Biochemist: The target is a muconolactone isomerase domain-containing protein from a Dehalococcoidia bacterium: MASGASRRPYGSLPTSRPGVTGPERGVAGVLFSVRLVSRQPADLDAEAWQGVVAQQLAATKALRDEGKIKAIYRETGSGVLAIFDVTDAAEMDQILAGLPMGRYFSSVSANAIWDMGPALENA

The starting binder is an antibody Fv: VH: QVHLQQSGAELLRPGTSVKMSCKASGYTFTVDATGWTKQRPGHGLEWIGDIYFISGHANYNEKFKGKATLTADKSSSTAYMQFSSLTSEDSAIYYCARSSFIGGAYQPMAYWGQGTSVTVSS VL: DIILTQDELSNPVTSGESVSISCRSSKSLLAGNGYIYLNWFLQRPGQSPQLLIYLASRRASGVSDRFSGSGSGTDFTLEISRVKAEDVGVYYCQQDVRLPYTFGGGTKLEIK

In silico complex, binder last:
């Protein structure tokens, strides 16, 4: 394999990471702010509900370990706020549709967002 | 490849019990539920209940409460269903099925076992 | 409990034709997250059920694009285009929005 072979994508910023023969810089993901609100439904007792919550926590941990969740918080007295980093809106939809607690959420919002940090530094 | 292997056919007398199994192989995950479905000849599918491997908690269709007992062994990826006080109404094929929640790709009851035939002689 | 009602097909279907299978729910299957929890299964003769469609309209992995699901709220349709011999069997709708989960009575598809 030829060493150092790489594409020169137009407009890409260089990276200092050790090179992989694939793209040195990938397509930037899309950030989403996601708010999820739930409560124990009437047709589940407390122990069954704890099972659903445990499944949701396990799925959430897997998503974070994969780099799909950048940050996640309990909103005191309400639900969960999470920042997702995904390929596109279709992936965001697929993840939301597949959450173990999904059918029990009373409210779901997902909004595309972007990091204003660089704009602040140039101010 | 996920494969669900169910225990073999059972021929039983009324008033006895049976415990059937559903073992998953080819993919190990603990976040999914294993669901159980009854199918009598000439009848459709009837949901019995499900069991979550992480918590060990089971949900039952009220029709089967007291009749069915669901348990799970996380270490062997095996779910169990025990029926008590068998009658001829319990003669059916029983299926297990598992959903996938891994990687954000939800598909409900995506994997089915081959079924366990239970015959209760009168 | 949520009751799902499926009509019978009146006649066997000619191979290559399209067919629609209906499912009606006694209650809305729309959950608070905005998704509709209606699934479709095919059980071929002598076989276990196979998931075809989930969340009303999404095809399961490996399922032919000849199958499509539609509907909202309480009225649902499974469309099968260019029906083949391998499509013979019983089609069940199923809801998993509220316990106990329930199945429709099934719709048998036969080819003449």
């Amino acid at each position: 394999m030829a060493s150092g072979a790489s594409r020169r994508p137009y407009g890409s910023l260089p990276t200092s990471r050790p090179g992989v023969t694939g793209p040195e810089r990938g397509v930037a993901g899309v950030l989403f702010s996601v708010r999820l609100v739930s409560r124990q439904p009437a047709d589940l007792d407390a122990e069954a509900w704890q099972g659903v919550v445990a499944q949701q926590l396990a799925a959430t941990k897997a998503l974070r370990d994969e780099g799909k969740i950048k940050a996640i918080y309990r909103e005191t007295g309400s639900g969960v706020l999470a920042i997702f980093d995904v390929t596109d809106a279709a992936e965001m939809d697929q993840i939301l549709a597949g959450l173990p607690m999904g059918r029990y959420f009373s409210s779901v919002s997902a909004n595309a967002i972007w990091d204003m940090g660089p704009a602040l530094e140039n101010a | 490849q996920v494969h669900l292997q169910q225990s073999g056919a059972e021929l039983l007398r009324p008033g006895t019990s049976v415990k059937m199994s559903c073992k998953a192989s080819g993919y190990t995950f603990t976040v999914d539920a294993t669901g159980w479905t009854k199918q009598r000849p000439g009848h459709g599918l009837e949901w019995i209940g499900d069991i979550y491997f992480i918590s060990g908690h089971a949900n039952y269709n009220e029709k089967f409460k007291g009749k069915a007992t669901l348990t799970a062994d996380k270490s062997s990826s095996t779910a169990y269903m025990q029926f008590s006080s068998l009658t001829s109404e319990d003669s059916a094929i029983y299926y297990c099925a598992r959903s996938s929640f891994i990687g954000g790709a939800y598909q409900p009851m995506a994997y089915w076992g081959q079924g366990t035939s239970v015959t209760v002689s009168s | 409990d949520i009751i799902l009602t499926q009509d019978e097909l009146s006649n066997p279907v000619t191979s290559g034709e399209s067919v629609s299978i209906s499912c009606r729910s006694s209650k809305s299957l729309l959950a608070g997250n905005g998704y509709i929890y209606l699934n479709w299964f095919l059980q071929r003769p002598g076989q276990s059920p196979q998931l075809l469609i989930y969340l009303a309209s999404r095809r399961a992995s490996g399922v032919s694009d000849r199958f499509s699901g539609s509907g909202s709220g309480t009225d649902f349709t499974l469309e099968i285009s260019r029906v083949k011999a391998e499509d013979v069997g019983v089609y069940y709708c199923q809801q998993d929005v509220r316990l106990p989960y329930t199945f429709g009575g099934g719709t048998k598809l036969e080819i003449k």

Where does it sit?

Structural biologist: On a mostly helical surface. All structures and outcomes here are computed predictions, untested by experiment. H: and L: mark the binder's heavy and light chains, target residues have no prefix, and numbering is sequential along each chain.

Biochemist: H:Y52 lies against Q55, H:F101 grazes G98, H:G104 grazes Q94 and I95, and L:Y35 hydrogen-bonds to D93's side chain and backbone. Would a variant with H:Y52→L, H:F101→A, H:G104→N and L:Y35→R beat the starting sequence?

Structural biologist: Probably not; it is predicted to fall short. The binder sits differently, with H:L52 against A59 and P100 and H:A101 against Q94. H:N104 and L:R35 find no stable partner, so losing the D93 bonds may contribute.

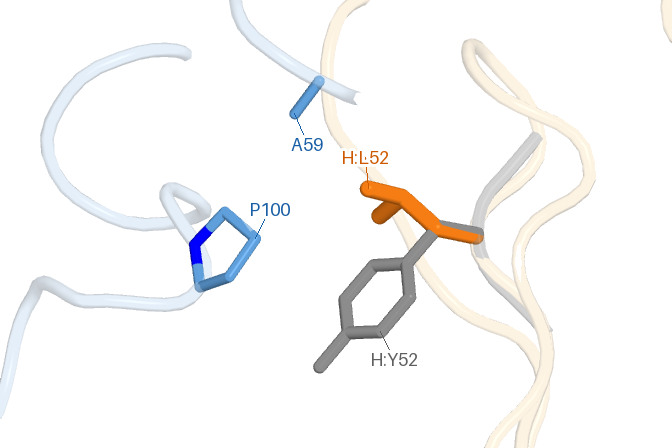
H:Y52→L near A59 and P100, with the old binder overlaid on the new pose (old side chain gray, new orange, target blue). In every panel, a dashed line is a polar contact in that particular model; a bond that most other predictions lack is treated as absent in the text.

Biochemist: H:V31's backbone bonds to Q55, which H:Y52 also touches; H:S55 skims G51, and L:Y37 rests on R103. Would binding be better or worse after H:V31→P, H:Y52→K, H:S55→N and L:Y37→F?

Structural biologist: Far worse, by prediction. H:K52 meets G51 and Q55, and L:F37 keeps R103, but H:P31 loses the Q55 bond, perhaps because proline constrains the backbone. L:Y35 also loses its bond to D93's backbone.

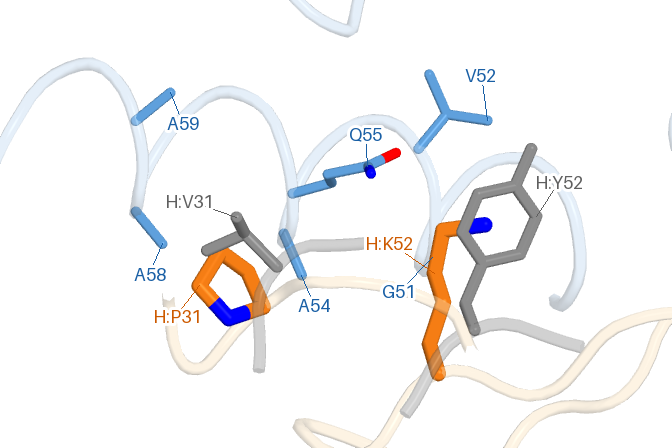
H:V31→P and H:Y52→K near G51, Q55 and A58.

Biochemist: H:A33 just reaches Q55, and H:Y106 covers G98. Hypothetically, would H:A33→I with H:Y106→L make binding worse or better?

Structural biologist: Neither, as modelled, so the parent sequence stays. H:L106 adds a backbone hydrogen bond with G98, possibly offset by the loss of L:R98's salt bridge to D43.

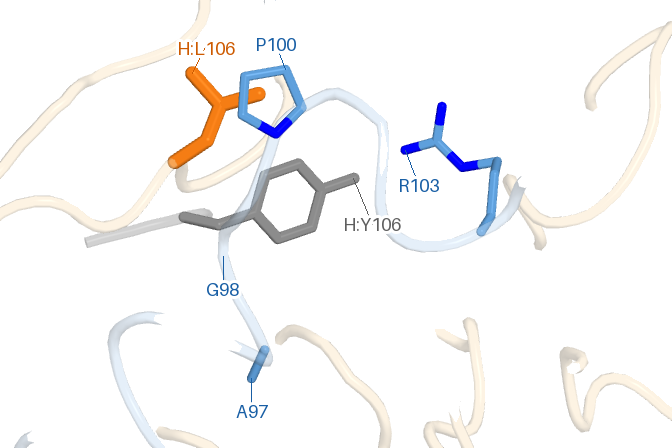
H:Y106→L near G98 and P100.

Biochemist: L:Y35 bonds to D93, L:R58 forms a salt bridge with it, and L:Y37 contacts R103. Is the L:Y35→R, L:Y37→G, L:R58→T variant a downgrade?

Structural biologist: Yes, a large predicted downgrade. The binder cannot be placed reliably, so its new contacts are unknown. Removing two rings and a charge pair plausibly undermines the light chain's hold.

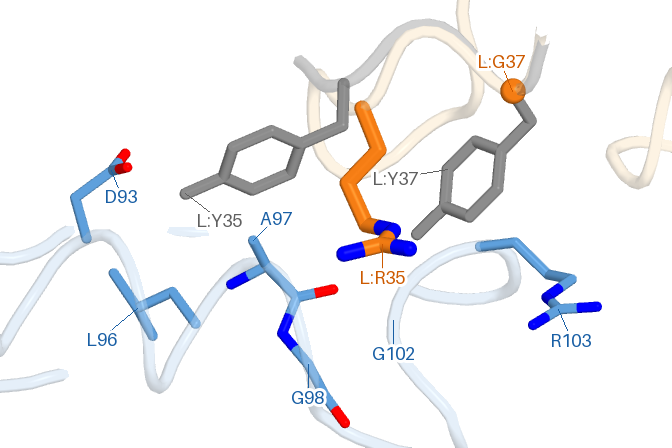
L:Y35→R and L:Y37→G, overlaid on the earlier pose, near D93 and R103.

Biochemist: H:Y52 contacts Q55, L:Y35 holds D93, L:V97 brushes R103, and L:R98 pairs with D43. If built, would a variant with H:Y52→D, L:Y35→F, L:V97→W and L:R98→K beat the parent sequence?

Structural biologist: Probably not; it is expected to fall far short, and no trustworthy arrangement emerges. Phenylalanine lacks the hydroxyl for bonding to D93, but any of the four mutations could matter.

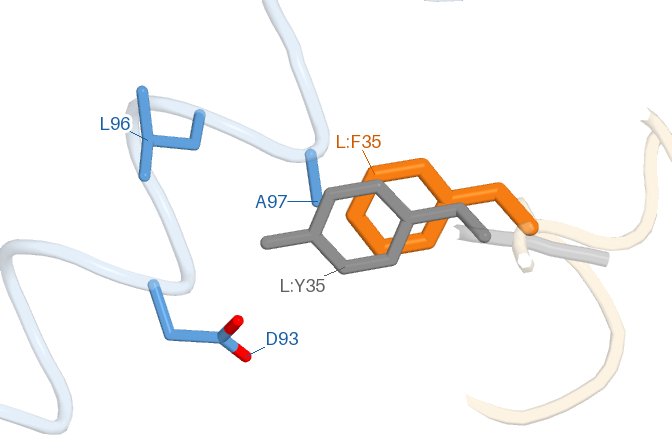
L:Y35→F near D93, L96 and A97.

Biochemist: H:H57 leans on E47, while L:G32 skims F105 through S107. Better or worse after H:H57→V and L:G32→F?

Structural biologist: Much worse, the prediction suggests. H:V57 contacts E47 and G51, L:F32 only grazes F105, and the D43 salt bridge disappears. Valine may suit that acidic neighbourhood less than polar histidine does.

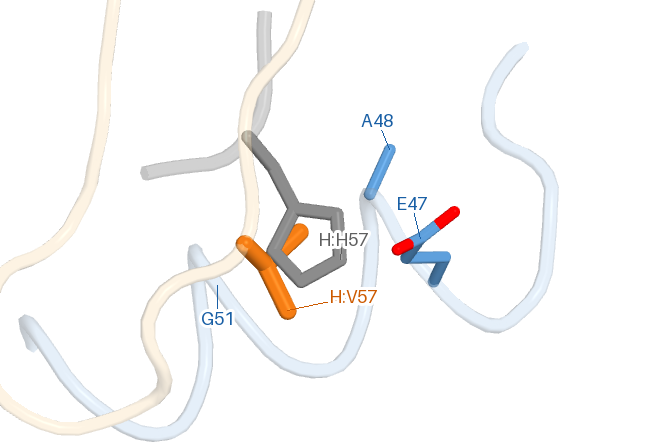
H:H57→V near E47, A48 and G51.

Biochemist: H:Y52 meets Q55, H:S55 grazes G51, L:Y37 meets R103, and L:L99 nestles against L44. What would H:Y52→H, H:S55→L, L:Y37→D and L:L99→R do to binding?

Structural biologist: Make it far worse, as computed, with no dependable placement. Putting a charge against hydrophobic L44 and removing the ring beside R103 are both plausible causes.

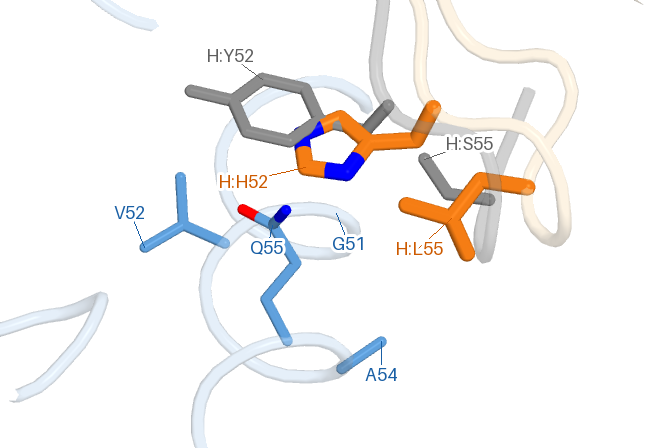
H:Y52→H and H:S55→L, overlaid on the earlier pose, near G51 and Q55.

Biochemist: H:G103 has no stable contact, L:L55 brushes A97, and L:R58 pairs with D93. Should H:G103→P, L:L55→F and L:R58→S count as a downgrade?

Structural biologist: Yes, a predicted downgrade. H:P103 reaches L63, E66 and K68, and L:F55 settles on A97. However, D93 loses its salt bridge and its side-chain bond to L:Y35, which probably outweighs the added packing.

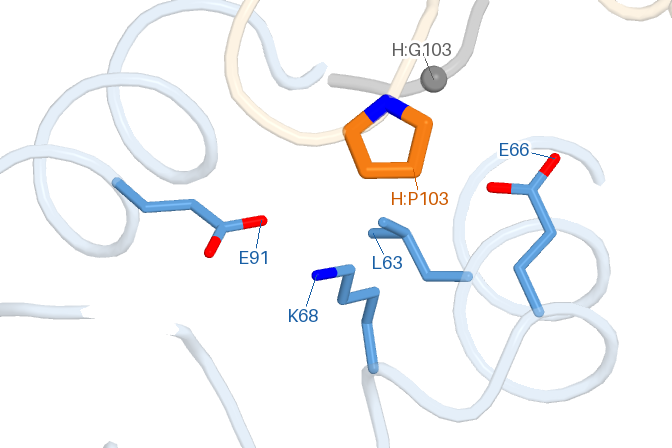
H:G103→P near L63, E66 and K68.

Biochemist: H:Y52 lies on Q55, and L:V97 just reaches R103. Would a variant with H:Y52→F and L:V97→L outdo the parent sequence?

Structural biologist: Most likely, yes; predicted binding improves, and it becomes the parent sequence. H:F52 keeps Q55, suggesting the hydroxyl is dispensable, while L:L97 grazes R103 and Y104. Such small differences don't explain the gain.

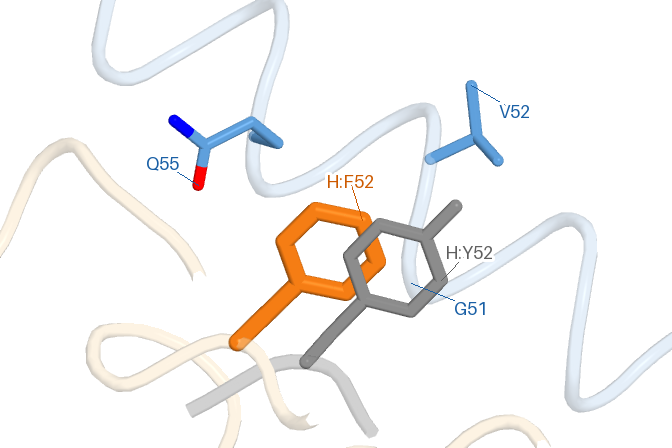
H:Y52→F near G51, V52 and Q55.

Biochemist: H:A33 now lacks a stable contact, and L:R98 still pairs with D43. Is binding better or worse after H:A33→I and L:R98→H?

Structural biologist: Worse, as modelled. H:I33 gains Q55, but L:H98 lets go of D43. The lost charge may matter, although an earlier variant loses that bridge at no net cost.

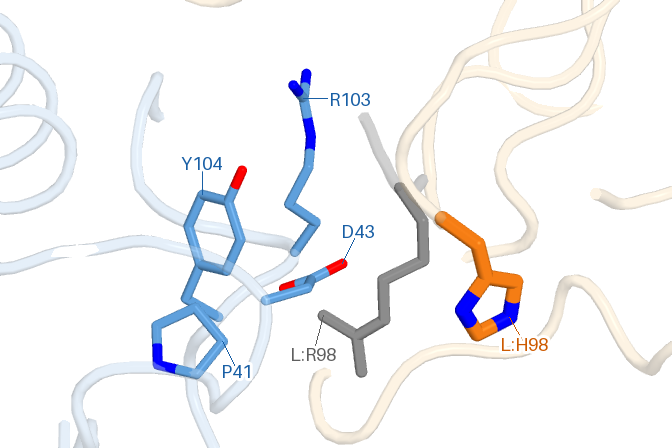
L:R98→H near D43, R103 and Y104.

Biochemist: In the third heavy-chain loop, H:I102 contacts A59 and L63, H:A105 skims Q94, H:Y106 covers G98, and H:Q107 has no lasting partner. Would H:I102→S, H:A105→S, H:Y106→L and H:Q107→I make this binder worse or better?

Structural biologist: Better, by prediction, and all four carry forward. The binder shifts: H:L106 bonds to G98 backbone to backbone and rests on P100, H:S105 grazes G98, and H:S102 and H:I107 hold nothing steadily. H:H57 gains a hydrogen bond to E47, and L:R58 one to Q94. The repositioning may be what helps, since H:Y106→L also occurs in a variant that only ties.

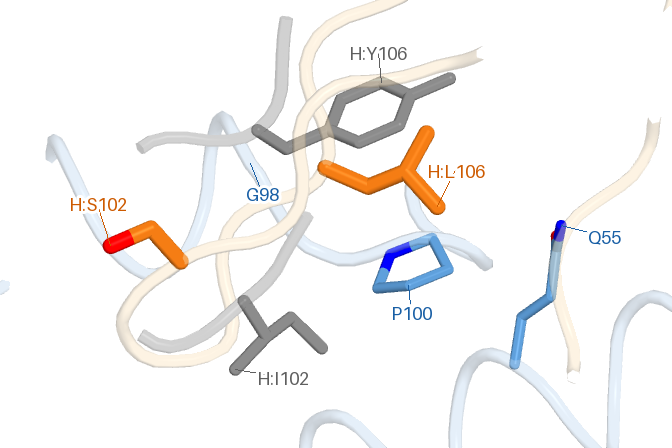
H:Y106→L and H:I102→S near Q55, G98 and P100, with the old binder overlaid on the new pose.

Biochemist: H:H57 now hydrogen-bonds to D45 and E47, L:N33 to G102's backbone, and L:Y35 to D93. Is the H:H57→N, L:N33→I, L:Y35→L variant a step down?

Structural biologist: Yes, a steep one in predicted binding. H:N57 touches E47 and G51, L:I33 touches V108, and L:L35 touches A97, but all those hydrogen bonds vanish, along with L:R58's salt bridge. Packing alone seems a poor substitute.

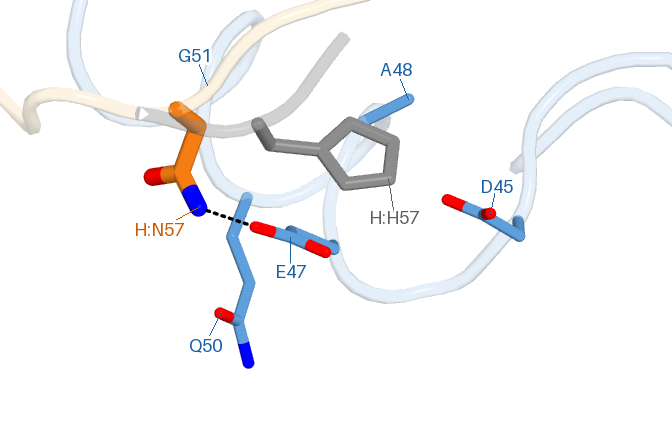
H:H57→N near D45, E47 and G51.

Biochemist: H:N59 brushes A48, while H:T30 and L:A56 make no lasting contact. Assuming it were built, would the H:T30→P, H:N59→L, L:A56→L variant beat the parent sequence?

Structural biologist: Most likely, yes, on the prediction, so it becomes the parent sequence. Only H:L59 engages the target, against L44 and A48. Covering that hydrophobic patch is a plausible reason, though the other mutations could act indirectly.

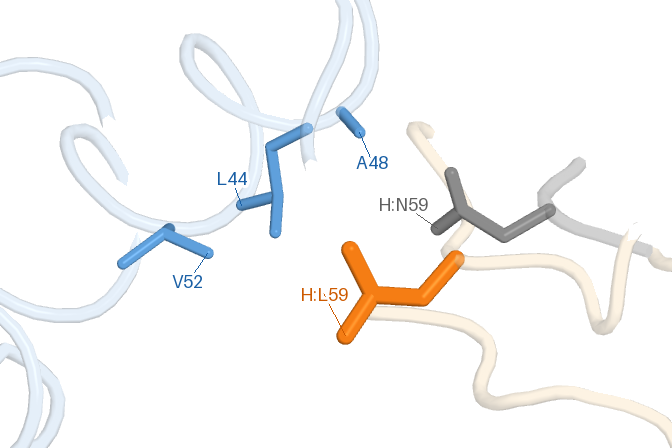
H:N59→L near L44, A48 and V52.

Biochemist: H:L59 covers that patch, H:G104 skims L63, E66 and I95, H:L106 holds G98 and P100, and L:L97 grazes R103 and Y104. Better or worse after H:L59→T, H:G104→N, H:L106→F and L:L97→Y?

Structural biologist: Far worse is the expectation. H:N104 bonds to E66, H:F106 adds Q55, and L:Y97 presses on R103, yet H:T59 loses L44 and scarcely reaches A48. Uncovering the patch may cost more than those additions repay.

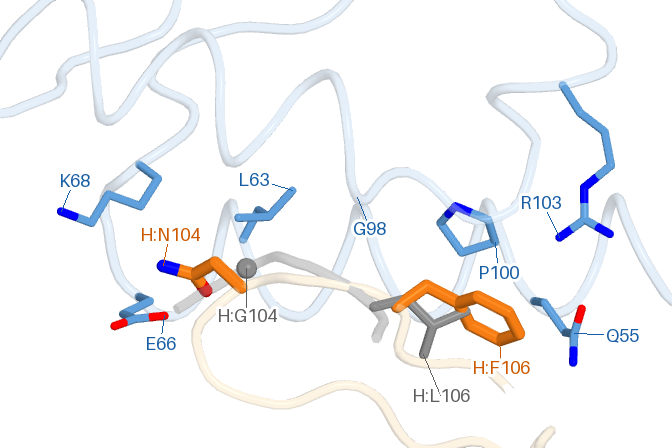
H:L106→F and H:G104→N near Q55, E66, G98 and P100.

Biochemist: H:V31 contacts Q55, A58 and A59, L:A31 touches R103, and L:Y35 bonds to D93 while lying on L96 and A97. Hypothetically, would H:V31→Y, L:A31→Q and L:Y35→W weaken or strengthen binding?

Structural biologist: Weaken it, as computed. H:Y31 reaches A54, L:Q31 bonds to the G102 and F105 backbones, and L:W35 packs more widely but loses the bond to D93's backbone. The binder shifts and H:I54 leaves A54 and A58, perhaps displaced by the added bulk.

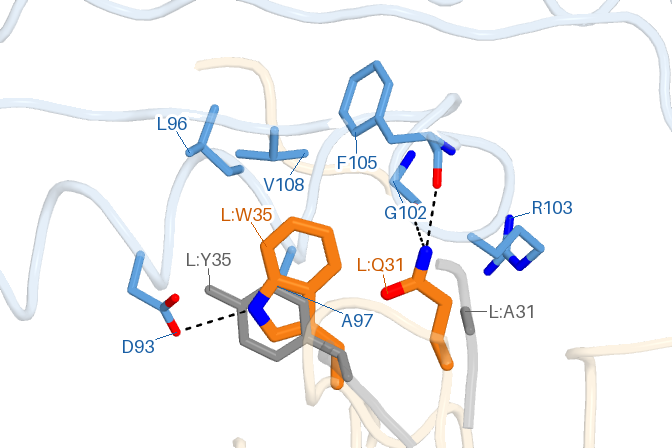
L:Y35→W and L:A31→Q near D93, G102 and F105.

Biochemist: Which design comes out best?

Structural biologist: The one carrying H:T30→P, H:Y52→F, H:N59→L, H:I102→S, H:A105→S, H:Y106→L, H:Q107→I, L:A56→L and L:V97→L. Its interface is confidently modelled, and it is predicted to bind far better than the start: VH: QVHLQQSGAELLRPGTSVKMSCKASGYTFPVDATGWTKQRPGHGLEWIGDIFFISGHALYNEKFKGKATLTADKSSSTAYMQFSSLTSEDSAIYYCARSSFSGGSLIPMAYWGQGTSVTVSS VL: DIILTQDELSNPVTSGESVSISCRSSKSLLAGNGYIYLNWFLQRPGQSPQLLIYLLSRRASGVSDRFSGSGSGTDFTLEISRVKAEDVGVYYCQQDLRLPYTFGGGTKLEIK

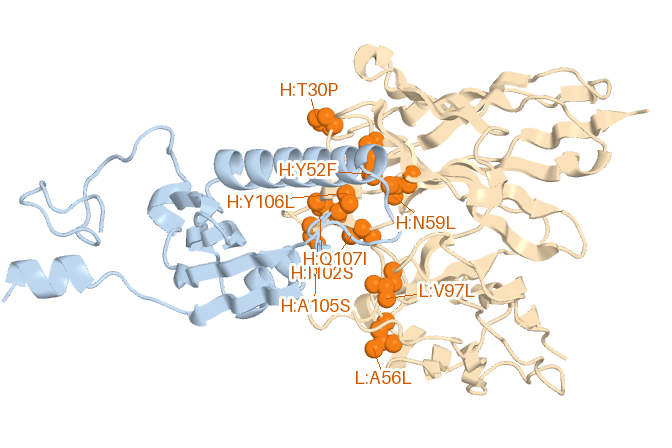
The whole final complex, target pale blue and binder pale orange, with side chains that differ from the start as orange spheres.

Biochemist: What does this target want from a binder?

Structural biologist: Every variant combines mutations, so individual preferences are inferences. On the light chain, the predictions favor a polar network: tyrosine L:Y35 and arginine L:R58 holding D93, L:N33 bonding to G102, and L:Y37, L:D96 and L:Y101 surrounding R103.

They also favor leucines H:L59 and L:L99 against L44, a nonpolar ring at H:F52 along G51, V52 and Q55, and histidine H:H57 beside E47. Modest hydrophobic side chains at H:V31 and H:I54 flank A58, while H:S105 bonds to Q94 and H:L106's backbone to G98.

The predictions argue against replacing L:Y35, L:Y37, L:R58 or H:H57, putting charges at H:F52 or L:L99, and trading the D93 bonds for extra packing.